Scientist: This site on an AAA family ATPase from Bacillota presents strand backbone, greasy side chains and charged groups close together. How does a binder cover them while making up for the water it displaces? We begin with a 69-residue minibinder.

Target sequence: MEFIQSEKMKRSEYFNIMIYAKPGAGKTTTVKYLEGKKLMLDCDGTSKVLSGLPNITIATLDPRNPVQKMADFYGYAKKHAEEYDNVVIDNLSHYQKVWLMFNGRNTKSGQPELQHYGIFDTHLIDLISVFNNLPNTNIVYTAWENTRQIQMESGQLYNQFLPDIREKVVN

Starting binder: RRRRVRYLLEVEDGDRVVKFLFDLDTPDDDPDPSRDRRFVRRIRKNIRALLDAFPDFRFQIRPWRRVDR

The two are predicted to dock like this:
Amino acid sequence: MEFIQSEKMKRSEYFNIMIYAKPGAGKTTTVKYLEGKKLMLDCDGTSKVLSGLPNITIATLDPRNPVQKMADFYGYAKKHAEEYDNVVIDNLSHYQKVWLMFNGRNTKSGQPELQHYGIFDTHLIDLISVFNNLPNTNIVYTAWENTRQIQMESGQLYNQFLPDIREKVVN
Amino acid sequence: RRRRVRYLLEVEDGDRVVKFLFDLDTPDDDPDPSRDRRFVRRIRKNIRALLDAFPDFRFQIRPWRRVDR
């Protein structure tokens, strides 16, 4: 059992927010315009948000070891969240893709299987929970808008991965 | 008693739409998002710079209806 002081339970002054949009609709713009200091994990590897912006600290996800890099980022954020006005994970949809490919790489097909999607669902719920509980900072996630259903019958593993992330986040 | 309620903020300008999902602690007897004016004001402050990127910026905040039963 973990006890939390009432001051840290004042989560209403800080928000946990998911930002999602179609490609090119403004995801990078939204992150750039968050007020205050930002600690960001860049899962896409583009880091274009760095163009001349002050007050942002960026870690880059390594697609060859995404599990360790996410764990390292959380460890840093856990120790330093109160130093930042915003902790940002940009982009959970891409993280999902990278995570599934990494954990599915040793299957016979080289592709993620149904069990990997189930494991990822649990992982993502836990990940969002632990980040959402960081004290005294806003938690901001970005994602692609899921407007595509990649052929359930022949791309089924890929499609489940996208709807699951959206359902888990909004529920 | 309080509960977390999920809200949708849509920001649109023509065919460009950005969506924000966020949770607010809401009293069980009043799920109206306008009651947390300090939190809404803080969100608006954080998105003020977006107004320059969307000349006809408009937004609504409403409860997310997917799961609420």

Colleague: Every structure and binding outcome here is computed, and none is measured. At the start, the binder's second strand pairs with target Met18 and Tyr20, while its helix lies against target Phe15, Tyr33 and Glu35.

Scientist: Does p.Arg16Tyr/p.Phe22Trp/p.Phe39Tyr/p.Ala49Phe make this a better binder?

Colleague: No, it is predicted to be a worse one. Originally, binder Phe22 rests on target Ile17 and binder Phe39 on target Phe15, while binder Arg16 and Ala49 only graze the surface. The candidate cannot be placed reliably. Larger rings may crowd the interface, but no single substitution can be blamed.

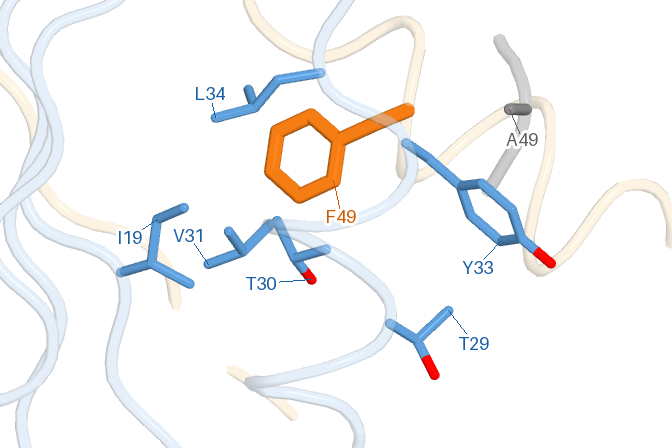
Binder p.Ala49Phe, overlaid on the earlier pose near target Thr30, Tyr33 and Leu34, with the old side chain gray, the new one orange and target residues blue. Here and below, any dashes link polar atoms that lie close in one sampled model; the discussion ignores those that don't recur across predictions.

Scientist: If p.Leu21Ala/p.Phe39Leu/p.Trp64Leu were the only difference from the start, would binding remain the same?

Colleague: No, it is expected to decrease. Binder Leu21, Phe39 and Trp64 cover target Tyr20, Phe15 and Val170, respectively. Each replacement is smaller and probably buries less nonpolar surface, though no dependable arrangement emerges to confirm that.

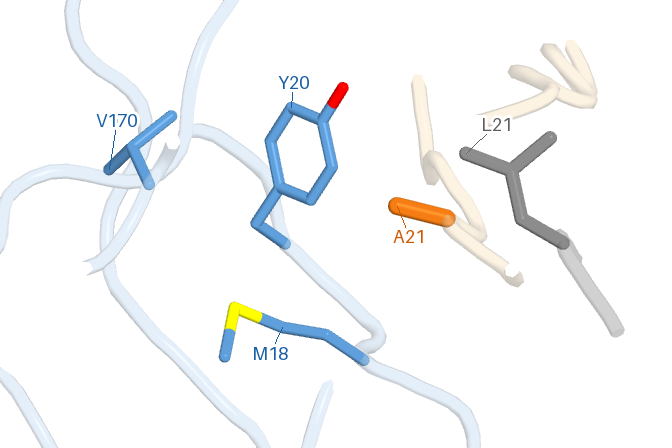
Binder p.Leu21Ala beside target Met18, Tyr20 and Val170.

Scientist: Can p.Asp23Thr be regarded as beneficial for engaging the target?

Colleague: Yes, the predicted benefit is large. Binder Asp23 hardly reaches target Asn16, whereas Thr23 forms a backbone-to-backbone hydrogen bond with it, extending the strand pairing. Binder Phe22 and Leu24 also settle onto target Phe15, although binder Leu21 stops packing against target Tyr20. Beta-branched threonine suits strands better than aspartate does, which plausibly explains the gain. This becomes the best design so far.

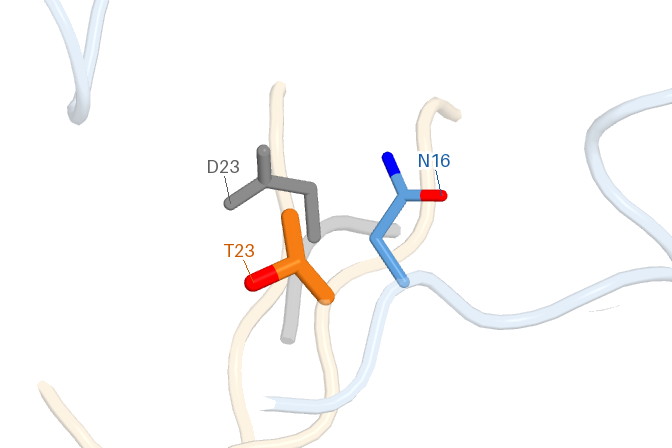
Binder p.Asp23Thr beside target Asn16.

Scientist: How does p.Lys19Arg/p.Pro31Asp/p.Phe57Trp/p.Arg66Ser affect affinity?

Colleague: Predicted affinity increases, and all four substitutions carry forward. Binder Arg19 keeps lysine's backbone bond to target Tyr20 and salt bridge to target Glu145, and now lies against target Phe161, perhaps because its flat guanidinium suits an aromatic ring. Binder Ser66 gives up a salt bridge to target Glu167, and positions 31 and 57 make no lasting contact before or after. The credit belongs to the set.

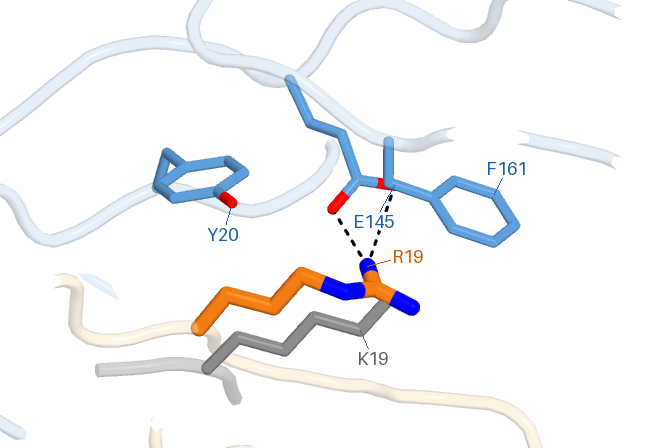
Binder p.Lys19Arg among target Tyr20, Glu145 and Phe161.

Scientist: Does p.Phe20Asn/p.Arg42Ala/p.Trp64Ile improve the binder?

Colleague: No, it is predicted to be far worse. Binder Phe20 nestles among target Ile17, Ile19 and Thr30, and binder Arg42 hydrogen-bonds to the backbone of target Ser12 and Glu13. Neither replacement holds a contact, and the binder shifts. Binder Trp64 is already disengaged in the best design so far, so the other two are likelier causes.

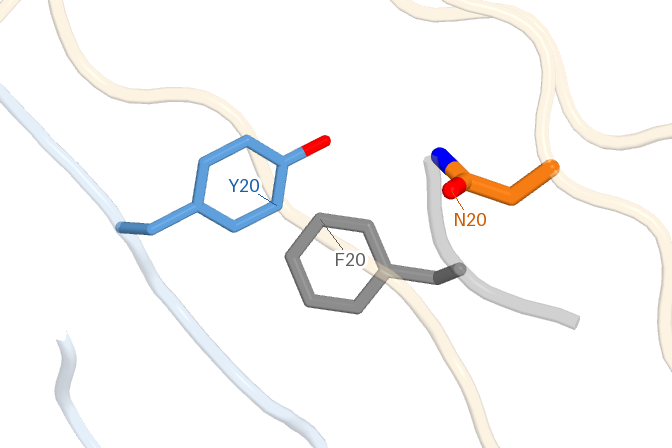
Binder p.Phe20Asn near target Tyr20, with the old binder overlaid on the new pose.

Scientist: With p.Arg42Lys as the only difference, would binding stay the same?

Colleague: Yes, modelled binding stays about the same, and the substitution is not kept. Binder Lys42 loses the hydrogen bonds to target Ser12 and Glu13 but leans on Glu13 and Phe15, while binder Asn46 leaves that phenylalanine. The exchanges seem to balance.

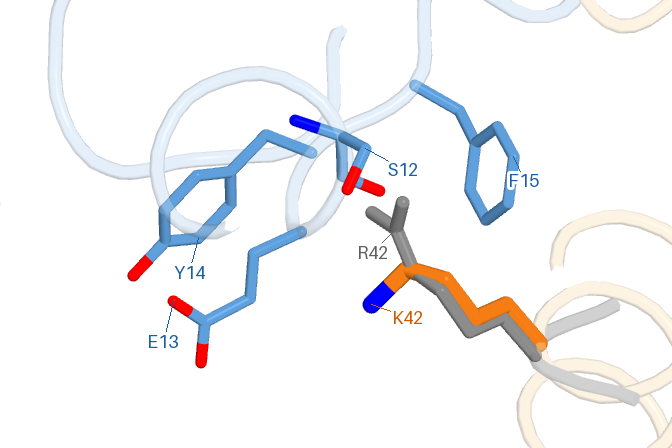
Binder p.Arg42Lys beside target Ser12, Glu13 and Phe15.

Scientist: Is p.Thr23Arg/p.Leu50Met/p.Phe54Lys/p.Arg69His beneficial for engagement?

Colleague: No, it is predicted to be strongly detrimental. Binder Arg23 lacks threonine's backbone bond to target Asn16, binder Lys54 only skims target Tyr33 where phenylalanine packs, and binder His69 lets go of target Asn171. Binder Met50 preserves leucine's contacts, so shortened strand pairing and lost aromatic packing look more suspect.

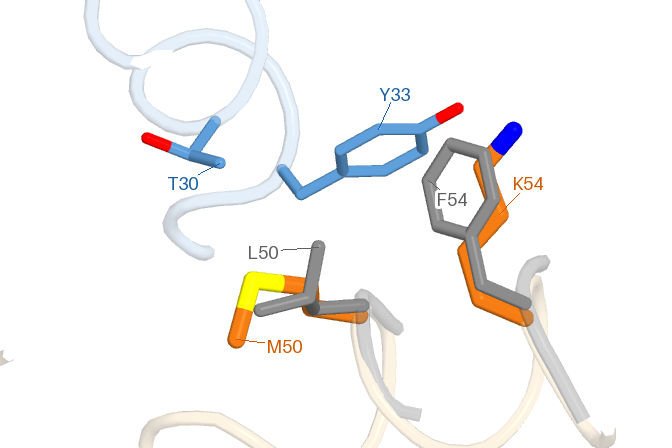
Binder p.Leu50Met/p.Phe54Lys beside target Thr30 and Tyr33.

Scientist: Evaluate the effect of p.Arg19His/p.Phe20Tyr/p.Phe22Ala on affinity.

Colleague: Computed affinity falls sharply, and the candidate has no trustworthy placement. I can only infer causes: mostly neutral histidine is a poor salt-bridge partner for target Glu145, tyrosine brings a hydroxyl toward target Ile17 and Ile19, and alanine removes the ring covering target Phe15 and Ile17.

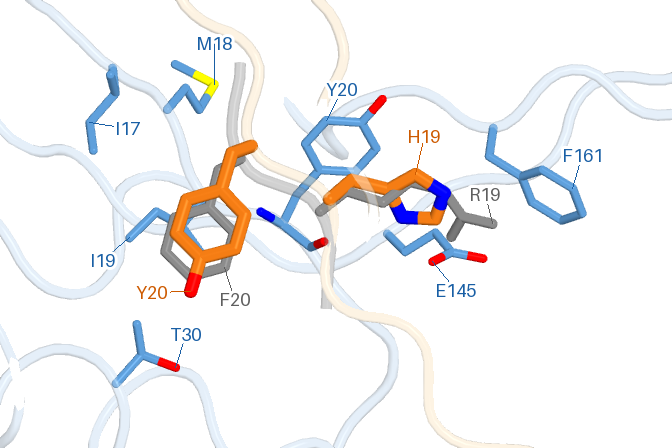
Binder p.Arg19His/p.Phe20Tyr near target Ile17, Ile19, Tyr20, Glu145 and Phe161.

Scientist: Does p.Val18Ser/p.Phe20Glu/p.Leu50Ile/p.Phe54Val make a better binder?

Colleague: No, a far worse one by prediction. In the best design so far, binder Val18, Phe20 and Leu50 gather around target Thr30, and binder Leu50 and Phe54 meet target Tyr33. The new contacts are too uncertain to describe, but burying a charged glutamate in this largely nonpolar cluster would probably be costly.

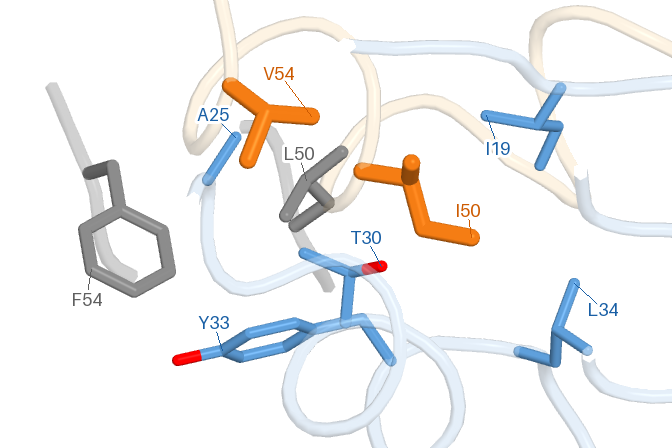
Binder p.Leu50Ile/p.Phe54Val near target Thr30, Tyr33 and Leu34.

Scientist: If p.Val18Ile/p.Arg35Val/p.Arg42Lys were the only difference, would binding remain the same?

Colleague: No, it is predicted to increase, and all three are kept. Binder Ile18 retains valine's contacts with target Ala21, Ala25 and Thr30 and also reaches Gly26. Binder Lys42 now forms a salt bridge with target Glu13 and touches Phe15, while binder position 35 stays off the interface. Binder Phe39 and Lys45 gain packing too. Since p.Arg42Lys alone is neutral, the gain presumably needs at least one of its companions.

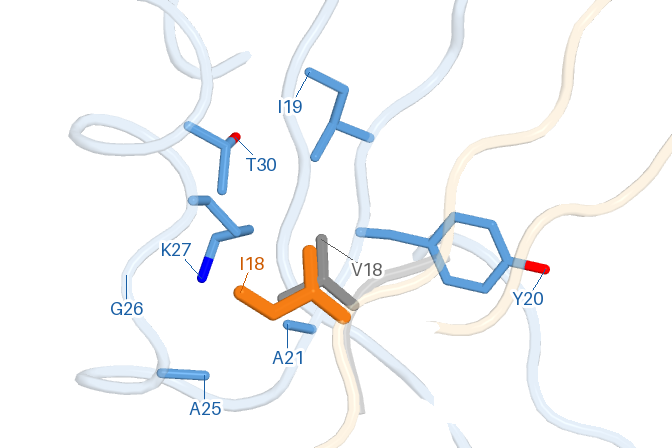
Binder p.Val18Ile among target Ala21, Ala25, Gly26 and Thr30.

Scientist: Can p.Leu24Val/p.Lys45Ala/p.Asn46Ala/p.Asp68Ala be counted as beneficial?

Colleague: No, it is predicted to be inconsequential and is not adopted. Salt bridges from binder Lys45 to target Glu35 and from binder Asp68 to target Arg148 disappear, but so does that aspartate's likely repulsion with target Glu167. Binder Ala46 keeps the backbone bond to target Glu35, and binder Val24 meets target Phe15 instead of Ser12. Losses and gains may cancel.

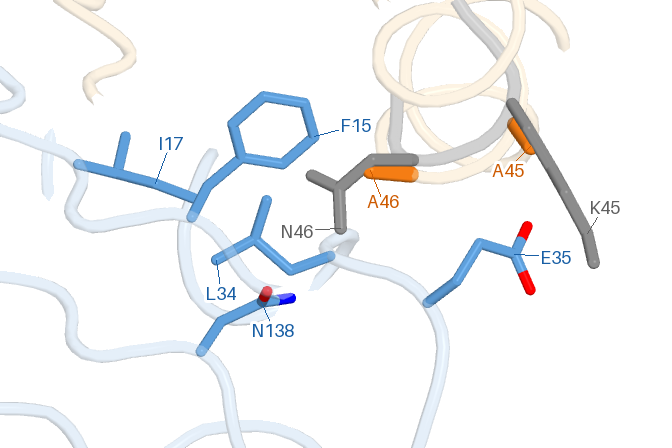
Binder p.Lys45Ala/p.Asn46Ala near target Phe15, Leu34 and Glu35.

Scientist: What does p.Lys45Arg do to affinity?

Colleague: Nothing discernible in the prediction, so lysine stays. Binder Arg45 merely brushes target Glu35, losing lysine's packing and salt bridge. That charge pair apparently contributes little, as is common where water competes for both partners.

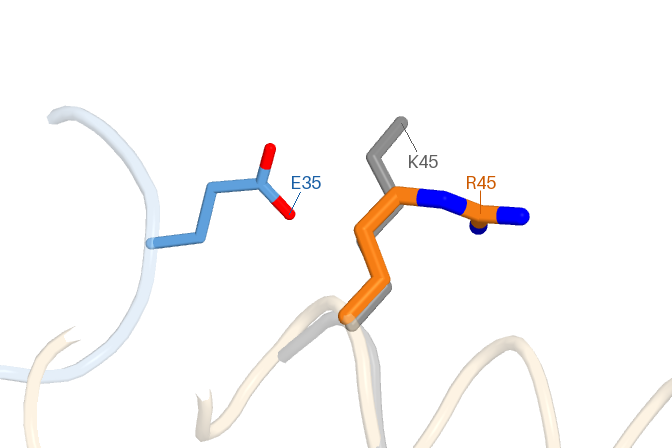
Binder p.Lys45Arg beside target Glu35.

Scientist: Is the binder better with p.Leu24Phe/p.Phe39Leu/p.Ala49Ile?

Colleague: No, it is modelled as worse. Binder Phe24 reaches target Phe15, but binder Leu39 loses the hold that phenylalanine has there. Binder Ile49 still meets target Tyr33, while binder Leu50 comes off target Thr30 and binder Lys45 stops packing against target Glu35. The new ring apparently cannot offset those losses.

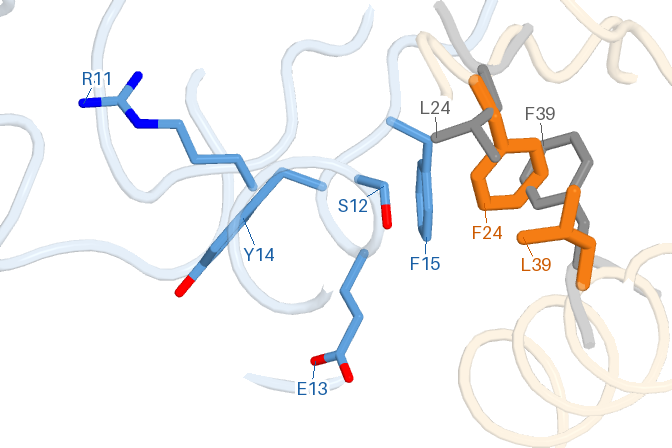
Binder p.Leu24Phe/p.Phe39Leu near target Ser12, Glu13 and Phe15.

Scientist: Would binding be unchanged with only p.Arg4Gln/p.Asp25Thr/p.Ser66His?

Colleague: No, it is expected to decrease. Binder His66 turns a glancing contact with target Asn171 into packing and a hydrogen bond, and binder positions 4 and 25 have little contact either way. The contacts do not explain this result.

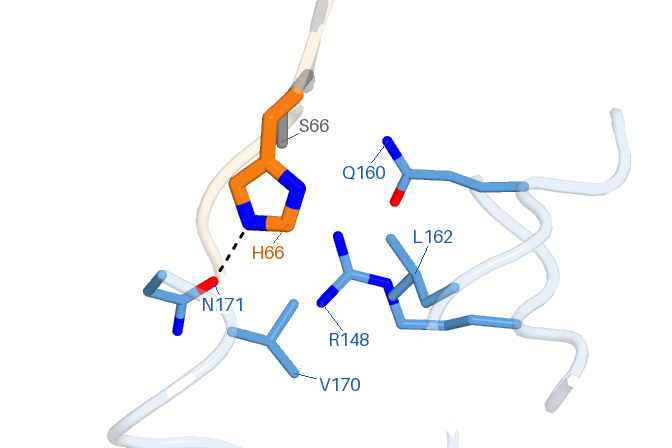
Binder p.Ser66His near target Gln160, Val170 and Asn171.

Scientist: Can p.Leu21Ala/p.Lys42Met/p.Ala53Gly/p.Val67Thr be considered helpful?

Colleague: No, the predicted harm is large. Binder Ala21 keeps its backbone bond to target Met18, but binder Met42 retains only packing, without lysine's hydrogen bond and salt bridge to target Glu13. Binder Gly53 leaves target Tyr33, binder Thr67 leaves target Ile150, and binder Asp68 loses its salt bridge. Glycine may also loosen the helix, and these effects cannot be separated.

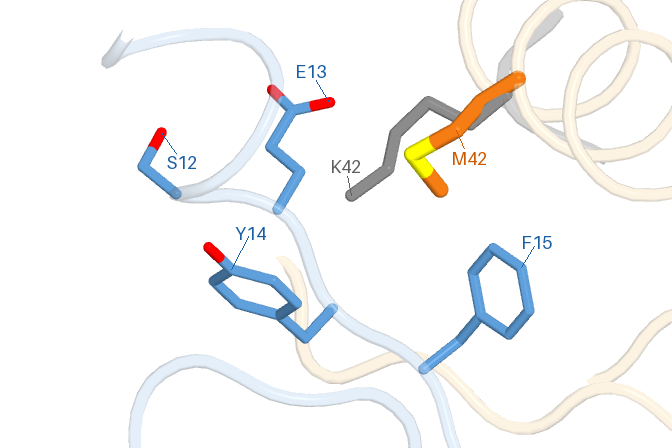
Binder p.Lys42Met beside target Glu13 and Phe15.

Scientist: Assess the effect of p.Ile18Lys/p.Thr23His/p.Leu24His/p.Ala49Trp on affinity.

Colleague: Predicted affinity drops steeply. Binder Lys18 hydrogen-bonds to the backbone of target Ala25 but gives up isoleucine's packing against Ala21, Ala25 and Thr30. Binder His23 loses the strand bond to target Asn16, and binder His24 slips off target Ser12. Binder Trp49 adds contact with target Leu34, yet the helix loses hydrogen bonds to target Glu13 and Glu35. Both strand and helix seem less well seated.

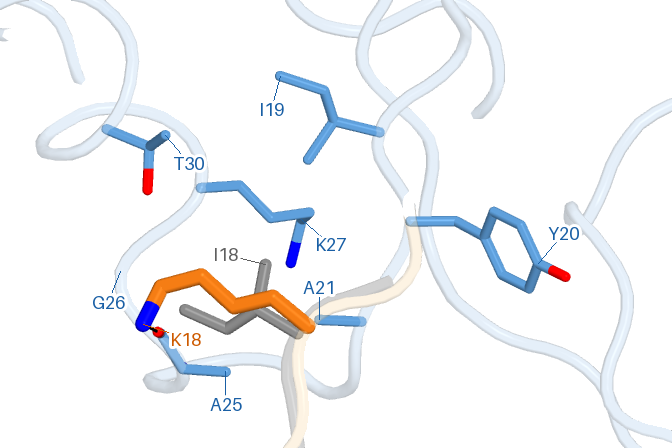
Binder p.Ile18Lys among target Ala21, Ala25, Gly26 and Thr30.

Scientist: Does p.Phe39Leu alone make a better binder?

Colleague: No, the prediction is a worse one. Binder Phe39 packs against target Phe15, which leucine scarcely reaches, and binder Lys45 and Asn46 lose packing as well. The ring's reach probably helps seat the helix. This substitution may therefore contribute to the decline of both earlier candidates containing it.

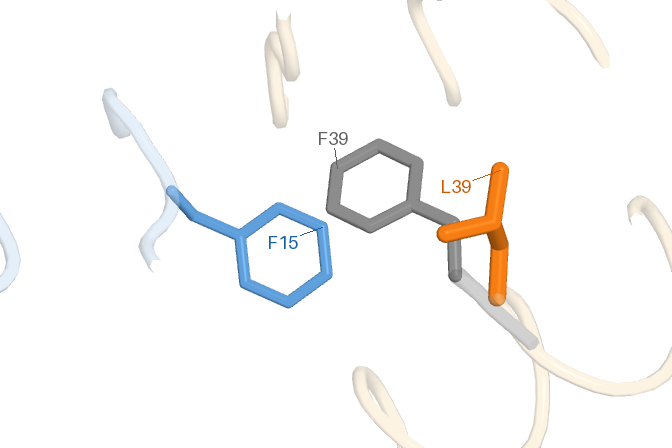
Binder p.Phe39Leu beside target Phe15.

Scientist: Which design comes out best overall?

Colleague: The one carrying p.Val18Ile/p.Lys19Arg/p.Asp23Thr/p.Pro31Asp/p.Arg35Val/p.Arg42Lys/p.Phe57Trp/p.Arg66Ser. It is predicted to bind far better than the start, with a confidently modelled interface.

Final binder: RRRRVRYLLEVEDGDRVIRFLFTLDTPDDDDDPSVDRRFVRKIRKNIRALLDAFPDWRFQIRPWRSVDR

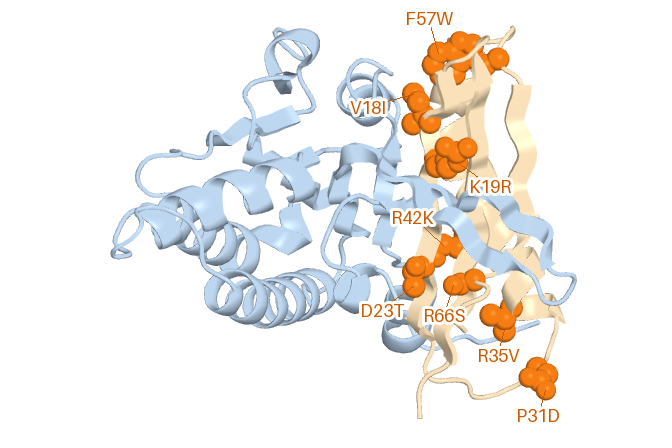
The whole final complex, with the target pale blue, the binder pale orange and side chains that differ from the start as orange spheres.

Scientist: So what does this target want from a binder?

Colleague: The predictions favor a strand whose positions 19, 21 and 23 pair with the backbone of target Tyr20, Met18 and Asn16. Threonine at 23 is the one substitution shown to help by itself. Along that strand, the favored design has nonpolar Ile18, Phe20 and Phe22 covering the patch around target Ile17, Ile19 and Thr30, and positively charged Arg19 facing target Glu145, though their support comes from grouped substitutions.

On the binder's helix, the predictions favor Phe39 against target Phe15, lysine or arginine at 42 near target Glu13, and nonpolar Ala49, Leu50 and Ala53, with neighboring Phe54, around target Tyr33. The salt bridge from binder Lys45 appears dispensable. They disfavor leucine at 39, along with combinations that put polar or charged side chains at 18 or 20, strip the rings from 22 or 54, or break the strand pairing at 23.